User: The target is an AMP-binding enzyme C-terminal domain-containing protein from Protostomia.

Target sequence: MNYHEIFPQVRDLKNGEFLPANKHGEICVSGPGVMMGYLNNKEATDAMIDANGWLATGDIGYYDSNGYFYIVDRLKELIKYKGFQVSPSEMEDLLLTHPNIADAGVVGFPDLECGELPSAFIVLKPGKNLTVDEIRKFVAEKAAPFKKLRGPIELVSQIPRTGSGKILRRCMLSNLQEQHGCGDHSRE

Starting minibinder: SKEREKTLKEFKEILSQLDELMEEVEEFGLSRILFRMLFELKNQVANQYEAFKNGDYDPFGGMSIDDIIEIIKEDVDELKEKVDKAKKNQ

In silico complex, binder last:
């Protein structure tokens, strides 16, 4: 047994099941090399590795029929607005401080001039009301100017998540692009 | 080069201005939200400064480094205005 080996697999973003060749999903790794990287922080290591010994890398990719792996994107990629980096998770945490918001997901929406615009799905608490403009103002009053929600904001019934509870930001982006168009100006 | 030194100086001046605003927020007992906004902007500017200084800065989307500096200055001016208003309302 080679204790330095790392074994990659690709998992479906929706259900966490292993995917066959040429299907895009999250790249996960296992093997003795993974465990050795976290020896000084056992609590963090145990929280990051699932019951079957797999660590999710945060990269989106696939493997071909010859077994070569290709990284296509990062699941946790920071939103890049005009050279600023905006953390989706930090923005989600801020949004969750609003008394009328039950859940939030944040993603970068492509923009020709700015790179990406911070954008959100918002789930309201039952019986509560909040407009898109009020959400934008709430963020503008509490976050540095570069973190403003300049992209689309959608009120939704739920945030798409894996079985482990991770937000499926690519699903969010796909839905936003379908409704608002990816690079609307280029479609015409 | 002469333009590189000018850009490094502008980054340093911006970082100094942000430190002064953070000190004003603390001195006048202004809101923790204002302090956090200033601190977050300072961290972004410091990261860009270090990347530029080390030659690792990758110009964004066809924007020049001067354009990026102007965008940063606009954000600083917006926060300065918030600090000044908060002091007036003390």

All structures and effects on binding here are model predictions, untested by any assay.

Should p.Met37Leu + p.Gln44Glu go into affinity maturation? In binder helix 2, Met37 lies against target residues Glu141 to Ala144, while Gln44 contacts target Phe84 and Phe146 and hydrogen-bonds to the Gln85 backbone.

Advisor: No; the pair seems to undermine binding severely. The model cannot place this variant reliably, so there are no new contacts to interpret, and either mutation could be responsible.

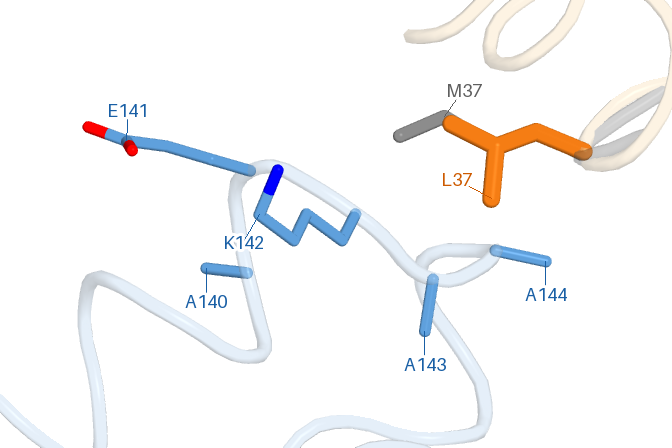
Binder p.Met37Leu overlaid on the earlier pose near target Ala140 to Ala144, with the old side chain gray, the new orange and the target blue. Throughout, dashed lines are the polar contacts of just the one model drawn; the text goes by what most predictions agree on, which may be fewer bonds.

User: Is p.Ile71Met + p.Leu79Phe likely to strengthen binding? These helix 3 residues touch target Lys82 and Pro145, respectively.

Advisor: No, it probably weakens it greatly. Again no dependable pose emerges. The longer methionine or bulkier ring may fit poorly.

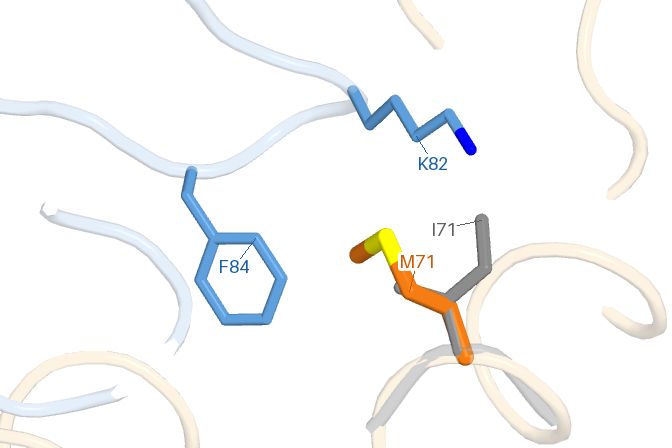
Binder p.Ile71Met overlaid on the earlier pose beside target Lys82 and Phe84.

User: Does p.Asn47Gly + p.Gln48Phe make the binder stick better? In helix 2, Asn47 has no stable contact, and Gln48 only grazes target Gly83 and Phe84.

Advisor: Yes, predicted binding improves, and this becomes the working design. Phe48 settles against both target residues, plausibly burying more nonpolar surface, although binder Met37 loses target Glu141 and binder Leu41 loses target Phe84. Gly47 makes no lasting contact, but its contribution cannot be separated.

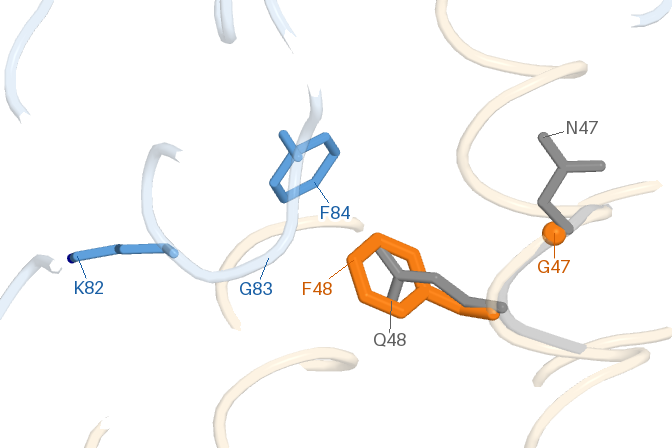
Binder p.Gln48Phe and p.Asn47Gly near target Lys82, Gly83 and Phe84, with the old binder overlaid on the new pose.

User: Should p.Phe39Met + p.Leu41Asn be carried forward? In helix 2, Phe39 rests on target Asn22 and Leu41 on target Phe146.

Advisor: No; it seems to undermine binding. Met39 merely brushes target Lys23, Asn41 hardly reaches target Pro145 and Phe146, and binder Glu40 loses its Phe146 contact. A small amide probably covers that aromatic surface less well than leucine.

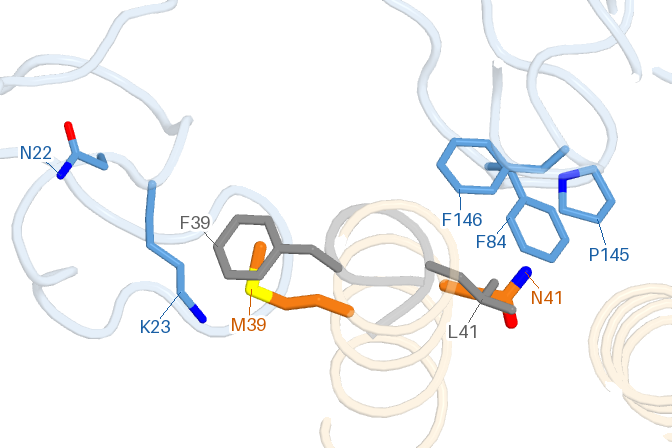
Binder p.Leu41Asn and p.Phe39Met with target Asn22, Lys23, Phe84, Pro145 and Phe146.

User: Is p.Asn54Lys + p.Asp75Phe likely to strengthen binding? Asn54, in helix 2, skims target Asn15 and Glu17; Asp75, in helix 3, touches target Pro145.

Advisor: Yes, the predicted gain is large, making this the working design. Lys54 hydrogen-bonds to the target Asn15 backbone, and Phe75 nestles against target Phe84, Pro145 and Phe146. Binder Ile72 also reaches Phe84, while binder Glu40 loses Phe146. A ring presumably suits this hydrophobic patch better than a carboxylate, though both mutations may contribute.

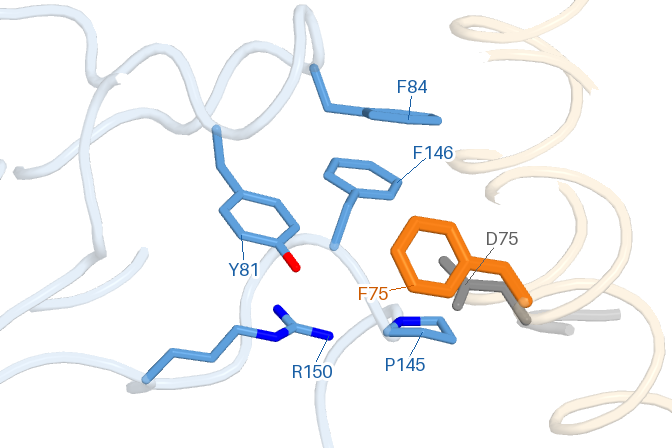
Binder p.Asp75Phe among target Tyr81, Phe84, Pro145, Phe146 and Arg150.

User: Does p.Asp84Glu + p.Asn89Ala tighten binding? Neither helix 3 residue consistently touches the target.

Advisor: No, predicted binding stays roughly where it was. The replacements also sit outside the interface, which probably explains it.

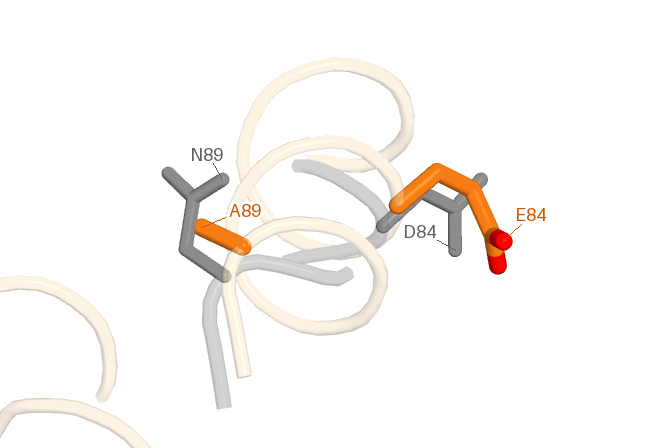
Binder p.Asp84Glu and p.Asn89Ala, with no target residue close enough to draw.

User: Should p.Phe48Ile + p.Leu79Phe go into affinity maturation? Phe48 now contacts target Lys14, Gly83 and Phe84; Leu79 meets target Pro145.

Advisor: No; binding seems to suffer badly. Ile48 loses target Gly83, which binder Phe60 picks up, and Phe79 still touches target Pro145. These modest shifts hardly explain the drop. Phe79 appears in both this and an earlier steep loss, so its bulk is suspect.

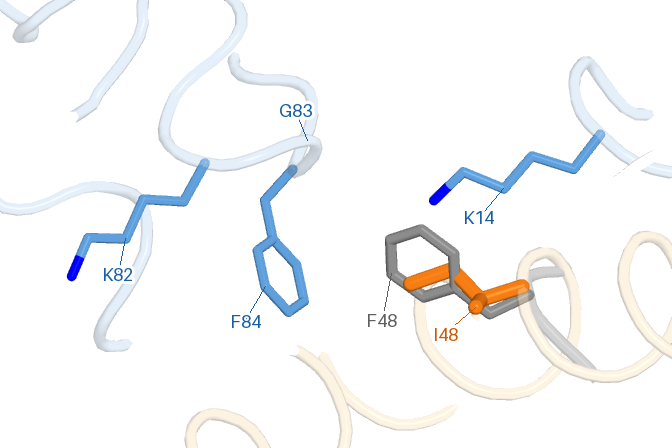
Binder p.Phe48Ile beside target Lys14, Lys82, Gly83 and Phe84.

User: Is p.Gln44Glu + p.Pro59Ala likely to strengthen binding? Gln44 retains its starting contacts and now hydrogen-bonds to target Lys14. Pro59, in the loop between helices 2 and 3, has no steady partner.

Advisor: No, it is probably neutral, so the working design stands. Glu44 forms a salt bridge with target Lys14 and keeps the other contacts, apparently an even trade. Ala59 grazes target Lys14 and Gly83. This tolerance casts suspicion on Leu37 in the first step, although the background differs.

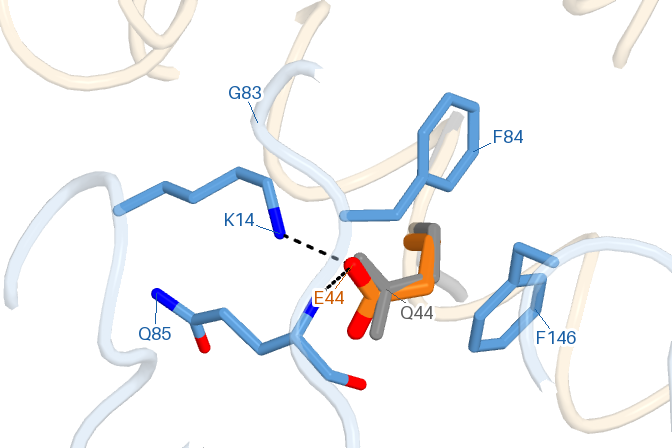
Binder p.Gln44Glu with target Lys14, Gly83, Phe84, Gln85 and Phe146.

User: Does p.Met37Gln + p.Pro59Ala improve the grip? Met37 lies along target Lys142 to Ala144, while Pro59 has no regular contact.

Advisor: No, predicted binding is about the same. Gln37 keeps that packing and adds hydrogen bonds to the target Glu141 and Lys142 backbone; Ala59 touches target Lys14. The new bonds may only repay the cost of pulling an amide out of water.

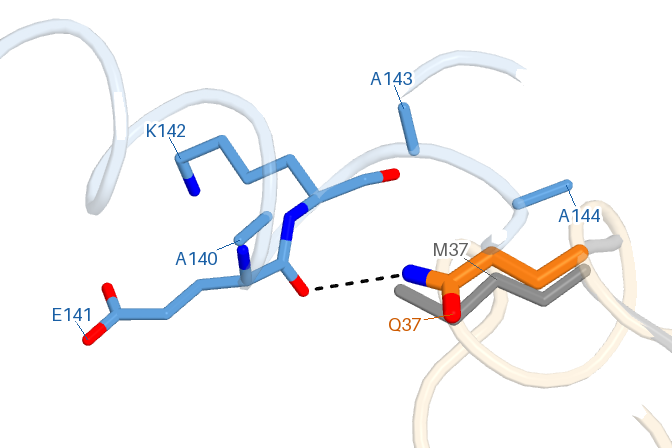
Binder p.Met37Gln alongside target Ala140 to Ala144.

User: Should p.Arg36Leu + p.Glu40Lys be carried forward? In helix 2, Arg36 brushes target Lys142, and Glu40 forms a salt bridge with target Lys147.

Advisor: No; it seems to undermine binding. Leu36 makes no stable contact. Lys40 pairs with target Glu90 but sits close to target Lys147, where repulsion between positive charges may outweigh the new bridge.

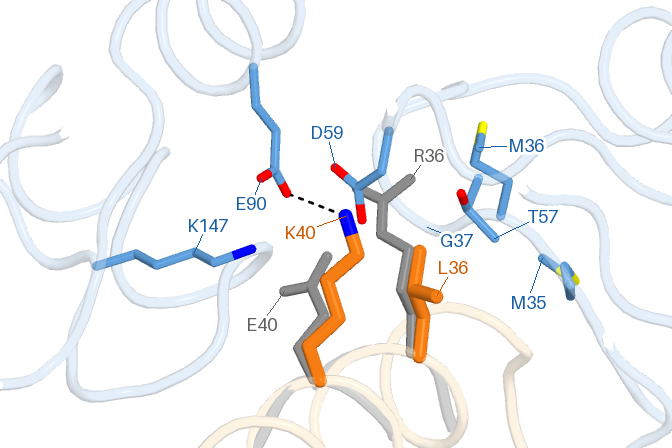
Binder p.Glu40Lys and p.Arg36Leu with target Asp59, Glu90 and Lys147, the old binder overlaid on the new pose.

User: Is p.Pro59Ala + p.Ile72Ala likely to strengthen binding? Pro59 lacks a steady partner; Ile72, in helix 3, leans on target Phe84.

Advisor: No, probably neutral. Ala59 touches target Lys14, while Ala72 scarcely reaches target Phe84. Other binder residues may already cover that ring adequately.

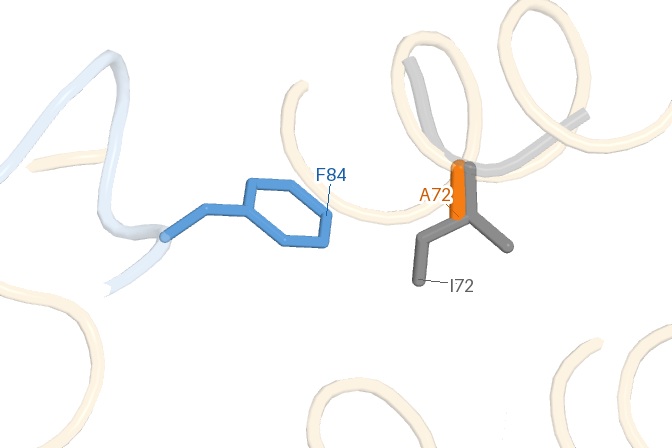
Binder p.Ile72Ala next to target Phe84.

User: Does p.Phe48Val + p.Tyr57Asp make the binder stick better? Phe48 covers target Lys14, Gly83 and Phe84, and loop residue Tyr57 hydrogen-bonds to the target Lys14 backbone.

Advisor: No, predicted binding holds roughly level. Val48 only skims target Lys14 and Asp57 loses contact, but binder Phe60 gains target Lys82, Gly83 and Phe84, perhaps compensating. The ring at 48 thus looks replaceable here, which further implicates Phe79 in the loss seen with Ile48.

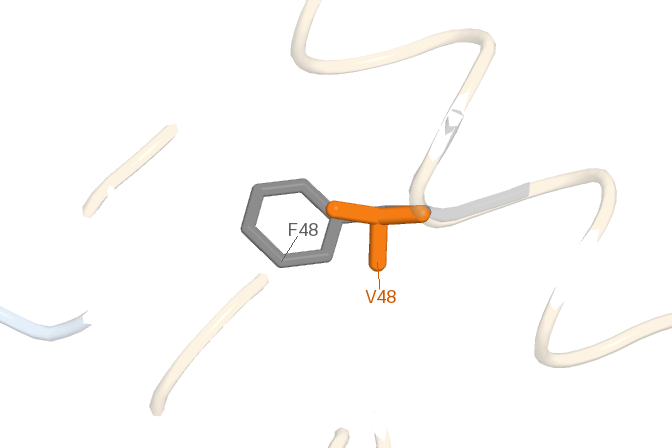
Binder p.Phe48Val, the old binder overlaid on the new pose, with no target residue near enough to draw.

User: Should p.Glu40Ala + p.Glu50Ser go into affinity maturation? Glu40 pairs with target Lys147; Glu50, also in helix 2, rests on target Asn15.

Advisor: It is optional, as binding seems unaffected, and the working design stays. Ala40 contacts target Phe146, and Ser50 adds a hydrogen bond to target Asn15. The salt bridge appears dispensable, or these contacts offset its loss.

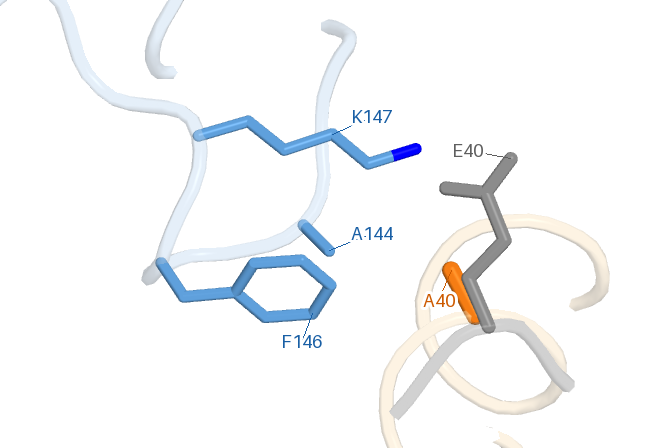
Binder p.Glu40Ala near target Ala144, Phe146 and Lys147.

User: Is p.Gln44Leu + p.Lys54Asn likely to strengthen binding? Gln44 sits against target Phe84 and Phe146 and hydrogen-bonds to target Lys14 and the Gln85 backbone; Lys54 bonds to the target Asn15 backbone.

Advisor: No, it probably weakens it sharply. Leu44 keeps the aromatic packing, but both positions lose their hydrogen bonds, and binder Phe48 loses target Gly83. New contacts from binder Phe60 and Ile68 apparently cannot compensate. The polar anchors likely matter, though their shares are unresolved.

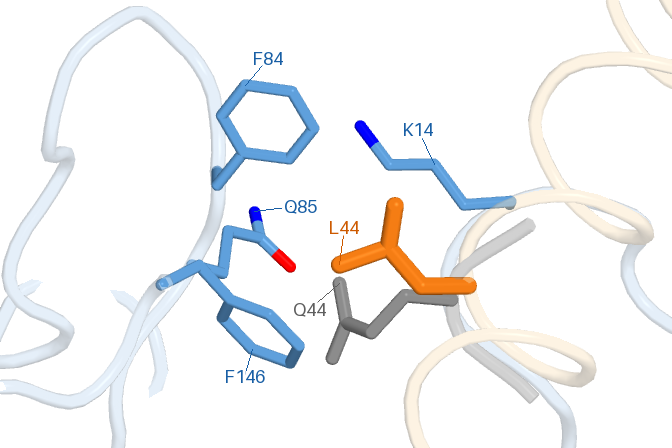
Binder p.Gln44Leu with target Lys14, Phe84, Gln85 and Phe146.

User: Does p.Glu40Tyr + p.Leu79Ile tighten binding? Glu40 pairs with target Lys147, and Leu79 touches target Pro145.

Advisor: No, predicted binding worsens. Tyr40 trades the salt bridge for packing against target Phe146 and Lys147, and Ile79 keeps target Pro145. Since alanine was tolerated at 40, tyrosine's bulk or isoleucine's branching may be responsible; the contacts do not settle it.

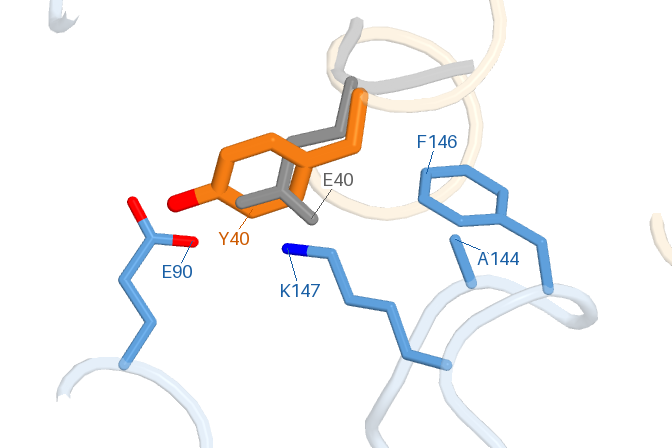
Binder p.Glu40Tyr near target Glu90, Ala144, Phe146 and Lys147.

User: Which design comes out best?

Advisor: The one carrying p.Asn47Gly + p.Gln48Phe + p.Asn54Lys + p.Asp75Phe, which has a confidently modelled interface and is predicted to bind far better than the start.

Final sequence: SKEREKTLKEFKEILSQLDELMEEVEEFGLSRILFRMLFELKNQVAGFYEAFKKGDYDPFGGMSIDDIIEIIKEFVDELKEKVDKAKKNQ

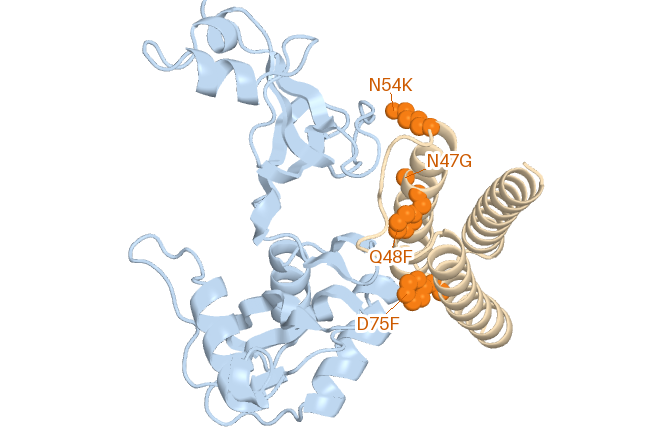
The final complex, with the target pale blue, the binder pale orange and side chains that differ from the start as orange spheres.

User: What does this target want from a binder?

Advisor: The predictions favor hydrophobic cover over target Phe84, Pro145 and Phe146, supplied by binder Leu41, Phe75 and Leu79, with Ile71 and Phe48 covering the target's Lys82 to Phe84 stretch. They also favor polar anchors: glutamine or glutamate at binder 44, reaching target Lys14 and the Gln85 backbone, and lysine at binder 54, reaching the target Asn15 backbone. Methionine or glutamine at binder 37 suits target Lys142 to Ala144, and glutamate or alanine works at binder 40. Binder positions 59, 72, 84 and 89 look tolerant.

They argue against replacing Leu79, especially with phenylalanine, putting lysine or tyrosine at 40, making 41 polar, or removing the hydrogen bonds at 44 and 54 together. Leu37 and Met71 are also suspect. Because mutations always come in pairs, each single-position preference remains an inference.